Tuning a nanobody against gacW

The target is the Rho GTPase-activating protein gacW from Dictyostelium discoideum: VTLTDKAQINASTIELPPLVSRSIDLLMEQGISSVGIFRTCASATALKKIKTRFEAGEDIDLKAENVDVDTVAGVLKSYFRELPNPIFPENLHEYFFQAMRQSSNEEIIQSLKDIIDQLSPLECKMIKKLFHLLHLISLEKDVNMMSPENIAICWAPTFFRSFASELLPINSFMIVNYFDIF

The starting nanobody is: QVQLVESGGGLVQPGGSLRLSCAASGFTFSSYAMTWVRQAPGKGPEWIASIMSGGSNHRADSTKGRFTISRDNAKNTLYLQMTSLKPEDTALYYCAKGFDWDYEDYRGPGTQVTVSS

The two are predicted to dock like this:
């Protein structure tokens, strides 16, 4: 197996968990215009019903079942919140702080690329797809009332846990600069 | 030992104003971010505003310009000034310790705000 083969295999063959891929796909289709997406949560009962079905291995057709956007958004955020190791582990948080201290956008972007390169191929693929969605939501803030700062507020605790408030600016930066970083 | 008690809710007409208070005890209030959350009947929680220990704050874009979060560290009290109230602002409003509002360990029981003719 060559280096090129490993890189191609890792990029092309990794399948996202159905909960992640189905949820993001639906939200890209129907959630971009939803007022308060990720700021407004669905009921715990609605979230549990959908989560339990995914965890049992069901391939849910979220569109055919007309699952509420806030329920899908909640299921997606809950998945990342409940990971045994956070998607951005605590040992990387100092690197996020170092990125925030860089003097130019180009340096900040390169630092963030270096951090993302430390994630596993699966984690990278999930984060790329997730931040693509968050970026698209931020572009429609006049319709959905979710600025990059509001999105970052709602996601930072999930990404950064106890350092959420301190890392808000870099979280917002990653959402805005998606295409340059990912 | 952490206690948060909200007050100031009530029935108000559309266009009216209310000032909510959250009295905090059992922790060093001045060291923590504080958050207001609301929950409308039949719905899940919604983030409204957070204020950092140093006083900087963030507000939900849908309530920006109508709601103002503030704190008085000497009195261990968090505030939410609401103006231009609408029927869709009807909800139970509660405060939470910290920034992690979805998964807050410590929140108050809330104060009801009802906006109705």
């Amino acid at each position: 197996v060559t280096l090129t083969d490993k890189a191609q295999i890792n990029a092309s063959t990794i399948e996202l968990p159905p909960l992640v891929s189905r949820s993001i796909d639906l939200l890209m289709e129907q959630g971009i215009s939803s007022v308060g997406i990720f700021r407004t949560c669905a009921s715990a009962t609605a979230l549990k019903k959908i989560k339990t079905r995914f965890e049992a291995g069901e391939d849910i057709d979220l569109k055919a079942e007309n699952v509420d956007v806030d329920t899908v958004a909640g299921v997606l955020k809950s998945y990342f919140r409940e990971l045994p190791n956070p998607i951005f582990p605590e040992n990387l948080h100092e690197y996020f702080f170092q990125a925030m201290r860089q003097s130019s956008n180009e340096e900040i972007i390169q630092s963030l690329k270096d951090i993302i390169d430390q994630l596993s191929p699966l984690e990278c693929k999930m984060i790329k797809k997730l931040f693509h969605l968050l970026h698209l939501i931020s572009l429609e803030k006049d319709v959905n009332m979710m600025s990059p700062e509001n999105i970052a507020i709602c996601w930072a605790p999930t990404f950064f846990r106890s350092f959420a408030s301190e890392l808000l600016p870099i979280n917002s930066f990653m959402i805005v600069n998606y295409f340059d970083i990912f | 030992q952490v206690q948060l008690v909200e007050s100031g809710g009530g029935l108000v007409q559309p266009g009216g104003s209310l000032r909510l208070s959250c009295a905090a005890s059992g922790f060093t209030f001045s060291s923590y971010a504080m958050t207001w959350v609301r929950q409308a009947p039949g719905k899940g929680p919604e983030w409204i505003a957070s204020i950092m220990s140093g006083g900087s704050n963030h507000r939900a874009d849908s309530t920006k310009g109508r709601f103002t979060i503030s704190r008085d560290n000497a009195k261990n009290t968090l505030y939410l000034q609401m103006t231009s109230l609408k029927p869709e602002d009807t909800a139970l409003y509660y405060c939470a310790k910290g920034f992690d509002w979805d998964y807050e360990d410590y929140r108050g029981p809330g104060t009801q705000v009802t906006v109705s003719s």

Residues are numbered sequentially along each chain, rather than by an antibody scheme. All structures and binding effects here are computed, and it would take experiments to confirm them.

The site on gacW combines loops, around R39 to C41 and M145 to S147, with neighboring helices. These present the positively charged K77 and R81 and a largely nonpolar patch that includes I153, C154, P157, A164 and L168.

The nanobody uses its framework as well as its CDR loops. Its G44, P45 and W47 form backbone hydrogen bonds with target C41 and R39, its E46 makes a salt bridge with R39, and its D61 hydrogen bonds to S147 and N150. In CDR2, H58 rests against target I153 and L168, while CDR3, from F99 to Y103, spans the nonpolar patch and the positive charges. Each mutant is built on and compared with the reference, meaning the best design so far.

Mutant 1. F99I, in CDR3, is predicted to strengthen binding. The phenylalanine lies against target I153, P157, A164, S165 and L168, whereas the isoleucine keeps only P157, A164 and S165. A smaller, branched side chain may sit more comfortably here while staying nonpolar, though the contacts alone do not explain the gain. This mutant becomes the reference.

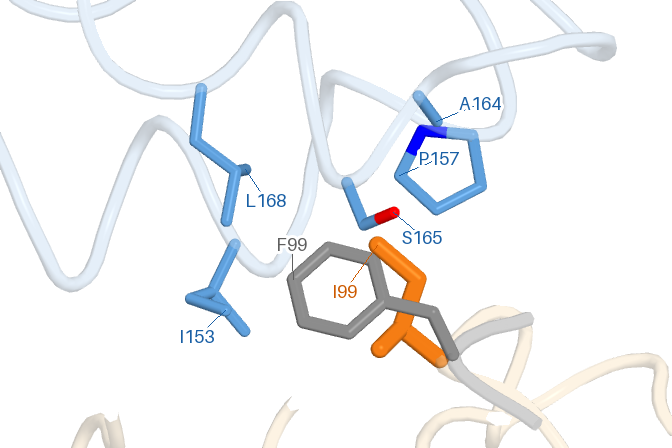
F99I with the old side chain in gray, the new one in orange, and target I153, P157, A164, S165 and L168 in blue. Each close-up shows one of several predicted models, with close polar atoms joined by dashes; only those that persist from model to model count as bonds in the text.

Mutant 2. With M52N in CDR2 and W101Q in CDR3, predicted affinity falls sharply. In the reference, M52 touches target S165, and W101 nestles against R39, C41 and C154. The mutant cannot be placed reliably on gacW. Both changes trade a hydrophobic side chain for a smaller amide, which probably costs packing, but their effects cannot be separated. Neither is kept.

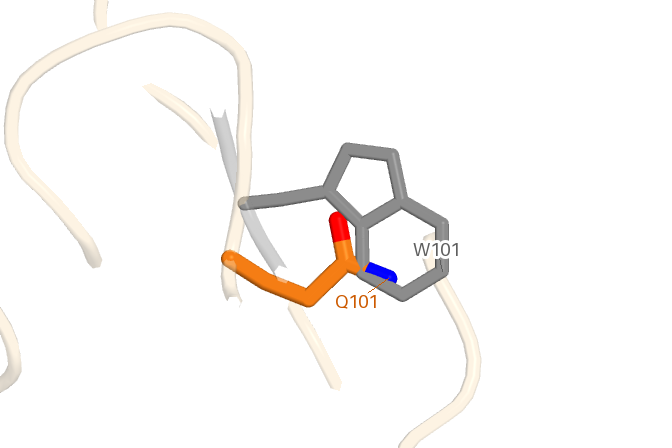
W101Q, with the earlier nanobody superimposed on the mutant's pose.

Mutant 3. W101K alone is strongly disfavored by the calculation. No dependable binding arrangement emerges once the ring that meets target R39, C41 and C154 is gone. A flexible lysine offers no comparable flat surface, and its positive charge may be unwelcome near target R39 and K77. The reference keeps its tryptophan.

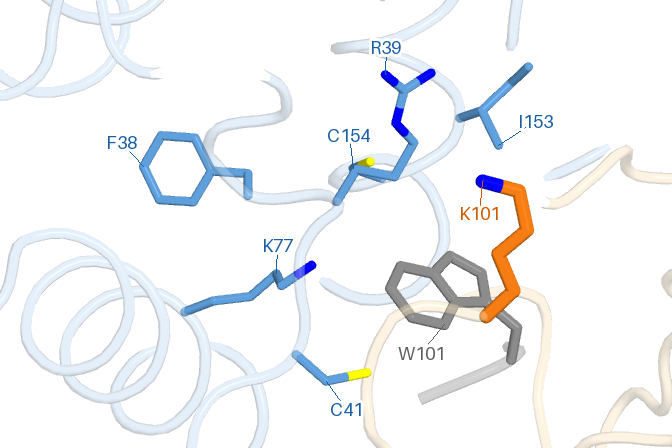
W101K among target F38, R39, C41, K77, I153 and C154.

Mutant 4. Pairing R59Y in CDR2 with D100Y in CDR3 is expected to hurt considerably. R59 has a backbone hydrogen bond to target N150, which Y59 only grazes. Y100 retains contact with target P157 and reaches R161 and A164, with a hydrogen bond to the R161 backbone, but gives up the aspartate's salt bridge to R81. Elsewhere, nanobody D102 picks up R81, while D61 loses its hydrogen bonds to target S147. The new contacts apparently fail to repay the losses, although neither change can be blamed alone. Both are dropped.

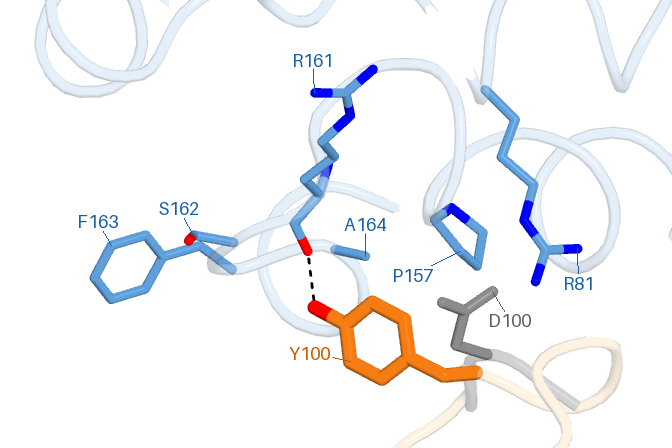
D100Y with target R81, P157 and the stretch from R161 to A164.

Mutant 5. M52Q and D102E arrive together, and predicted affinity rises. Where methionine simply leans on target S165, glutamine hydrogen bonds to that residue's backbone. In CDR3, the longer glutamate preserves the salt bridge to target K77 and also touches C41, though nanobody W101 loses contact with target R39. The added hydrogen bond, the extra reach or both could be responsible. Both changes enter the reference, joining I99.

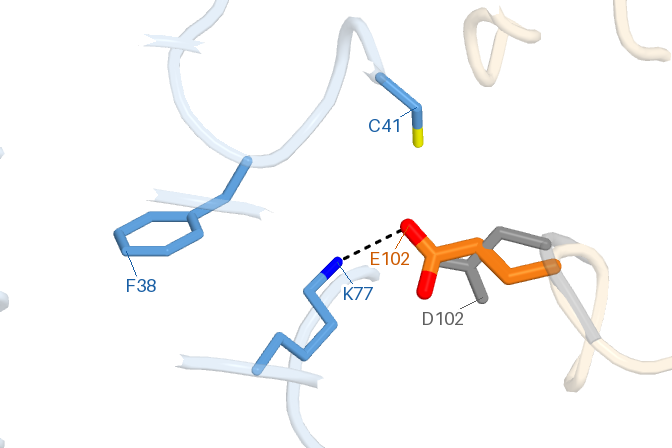
D102E beside target F38, C41 and K77.

Mutant 6. W101F is predicted to weaken binding greatly. The reference tryptophan sits against target C41, and with phenylalanine the calculation finds no convincing complex. An aromatic ring alone therefore seems insufficient. The larger indole may fill the space better or help hold CDR3 in shape, and it stays.

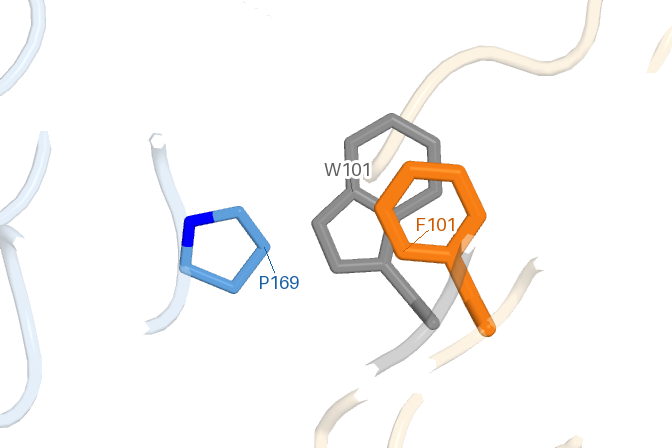
W101F and target P169, with the reference overlaid on the mutant's pose.

Mutant 7. N57R, in CDR2, leaves predicted affinity about the same. Asparagine and arginine both merely brush target E149, and no salt bridge forms despite the opposite charges now available. Nanobody W101 gains contact with target C154, without evident benefit. Position 57 seems too peripheral for the added charge to matter, and the reference is unchanged.

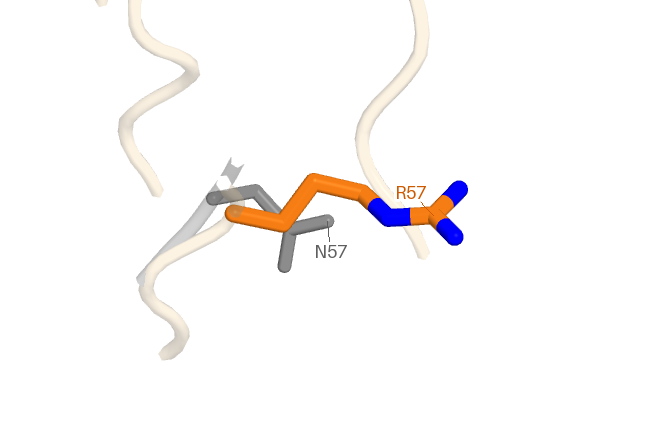
A close view of N57R on the nanobody.

Mutant 8. For D100I, predicted affinity is far lower. The aspartate pairs with target R81 and lies against P157, while the mutant has no trustworthy placement. Isoleucine could in principle suit a proline neighbor, but it cannot complement arginine's charge, which suggests that the salt bridge is the important part. The change is discarded.

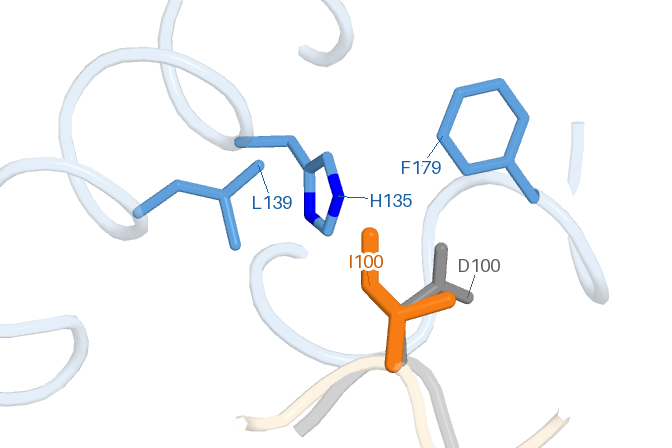
D100I with target H135, L139 and F179, the reference being aligned to the mutant's pose.

Mutant 9. The combination of H58E and E102D is heavily disfavored by the calculation. In the reference, H58 hydrogen bonds to target E149 and touches I153 and L168, and E102 meets C41 and K77. The mutant's position on gacW is uncertain. Glutamate at 58 would put a negative charge beside both an acidic residue and a nonpolar surface. That makes it the likelier culprit, since earlier references accommodate D102, but it is not tested alone. Neither change carries forward.

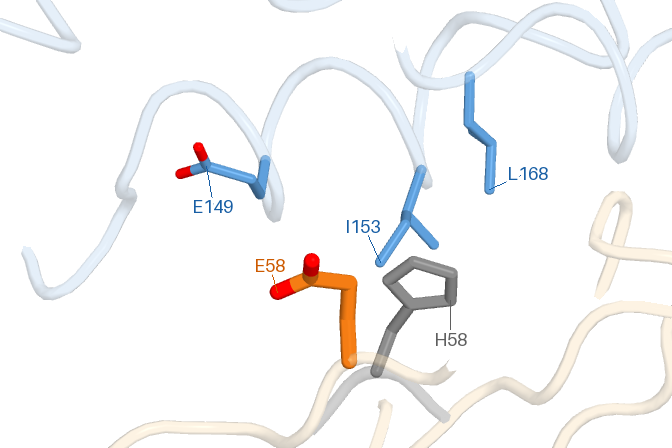
H58E next to target E149, I153 and L168.

Mutant 10. D100S together with E102D is expected to hurt badly, and no well-defined complex results. Serine cannot reproduce the salt bridge from D100 to target R81, and shortening E102 may forfeit its contact with target C41. Less negative charge facing K77 and R81 is a plausible cause, though the share of each change is unknown. The reference stands.

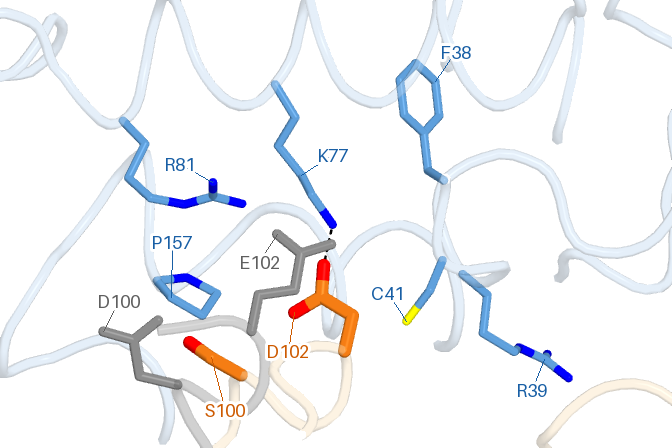
D100S and E102D with target F38, R39, C41, K77, R81 and P157.

Mutant 11. N57T is slightly favored by the calculation. The asparagine only skims target E149, and the threonine makes no persistent contact with gacW, so the interface does not explain this small gain. An effect on the shape of CDR2 is possible. T57 joins Q52, I99 and E102 in the new reference.

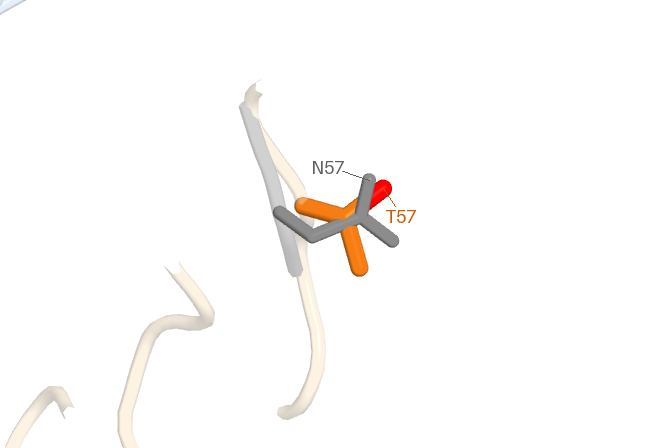
A close view of N57T on the nanobody.

Mutant 12. With D100N, predicted affinity falls steeply. The reference aspartate again meets target R81 and P157, whereas the mutant does not settle into a credible binding mode. Asparagine is nearly the same size and shape and can still hydrogen bond, but it is neutral. This is the clearest sign that the negative charge itself matters, and D100 is retained.

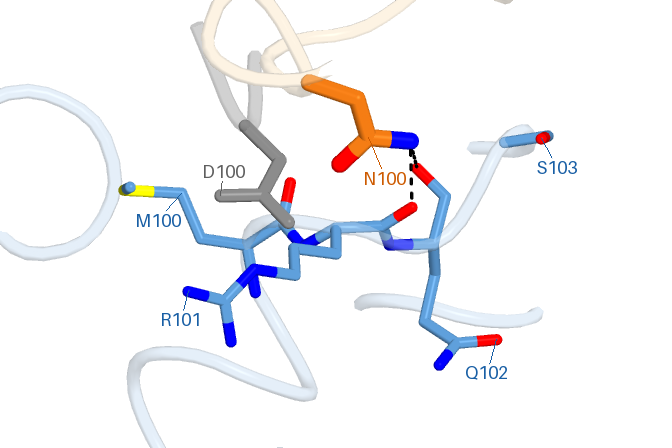
D100N with target M100, R101, Q102 and S103, after superimposing the reference on the mutant's pose.

Mutant 13. Y103Q, in CDR3, makes little difference to predicted affinity. Tyrosine lies against target R81, which glutamine hardly reaches. Nearby, nanobody I99 exchanges target A164 for I153, Q52 loses a hydrogen bond to target S165, and E102 slips off target C41. These shifts appear tolerable, suggesting that the tyrosine ring is dispensable. With no clear gain, the reference keeps Y103.

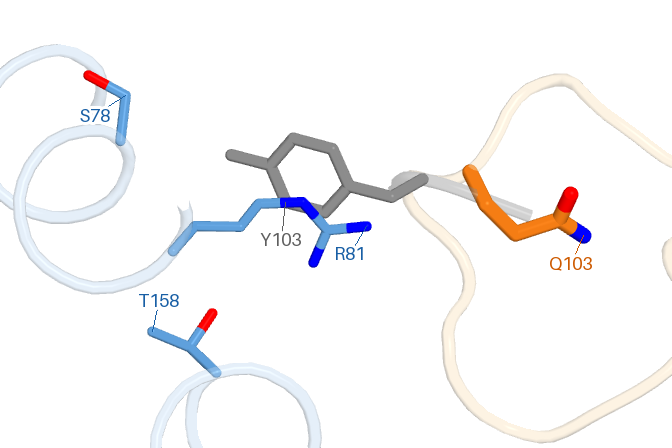
Y103Q alongside target S78, R81 and T158.

Mutant 14. W101R is predicted to weaken binding severely. Tryptophan contacts target C41 and C154 in the reference, and the arginine mutant cannot be positioned with any assurance. Arginine is large and has a flat tip, but it probably makes a poor substitute for a hydrophobic ring and, like lysine, brings positive charge to an already positive region. The change is not adopted.

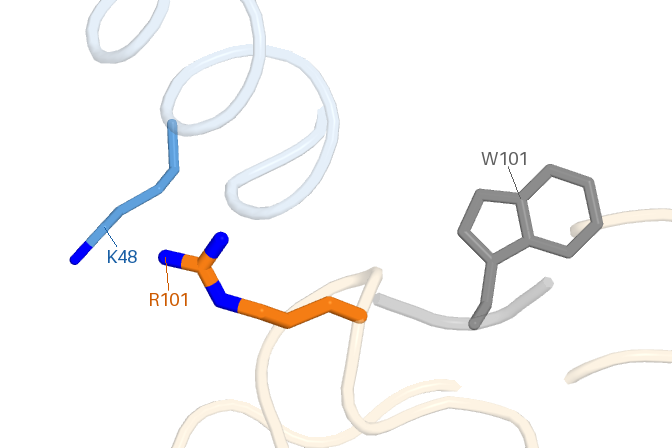
W101R and target K48, with the reference laid over the mutant's pose.

The best design overall is mutant 11, which carries M52Q, N57T, F99I and D102E. Its predicted affinity is much higher than that of the starting nanobody, and its interface is modelled with confidence.

Its sequence is: QVQLVESGGGLVQPGGSLRLSCAASGFTFSSYAMTWVRQAPGKGPEWIASIQSGGSTHRADSTKGRFTISRDNAKNTLYLQMTSLKPEDTALYYCAKGIDWEYEDYRGPGTQVTVSS

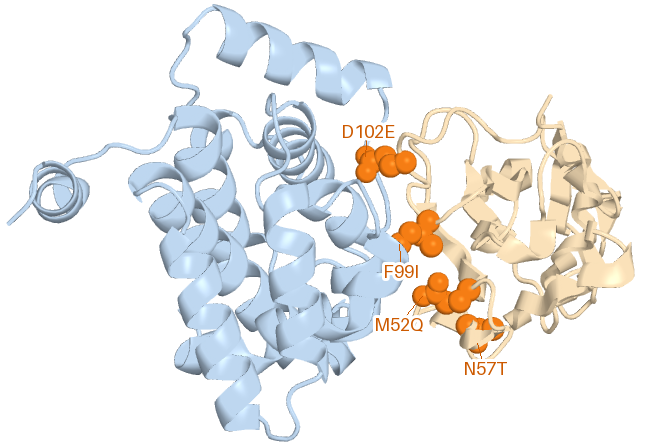
The final complex, with gacW in pale blue, the nanobody in pale orange and the side chains that differ from the start as orange spheres.

So what does gacW want from a binder? The predictions favor a CDR3 with tryptophan at 101, against target C41 and C154, flanked by acidic residues: D100 for target R81 and E102 for target K77. At 99 they prefer isoleucine to phenylalanine on the patch around target P157 and A164. Q52, which hydrogen bonds to target S165, is favored together with E102, though neither is assessed alone.

The modelled interface also rests on nanobody G44 to W47 along the target's R39 to C41 loop, on D61 at target S147 and N150, and on H58 at target I153 and L168. Those framework residues are never varied, so their importance is inferred from contacts only. Positions 57 and 103 look more forgiving. Above all, the predictions argue against removing the charge at 100 or replacing the tryptophan at 101, even with phenylalanine, and, more tentatively, against placing an acid at 58.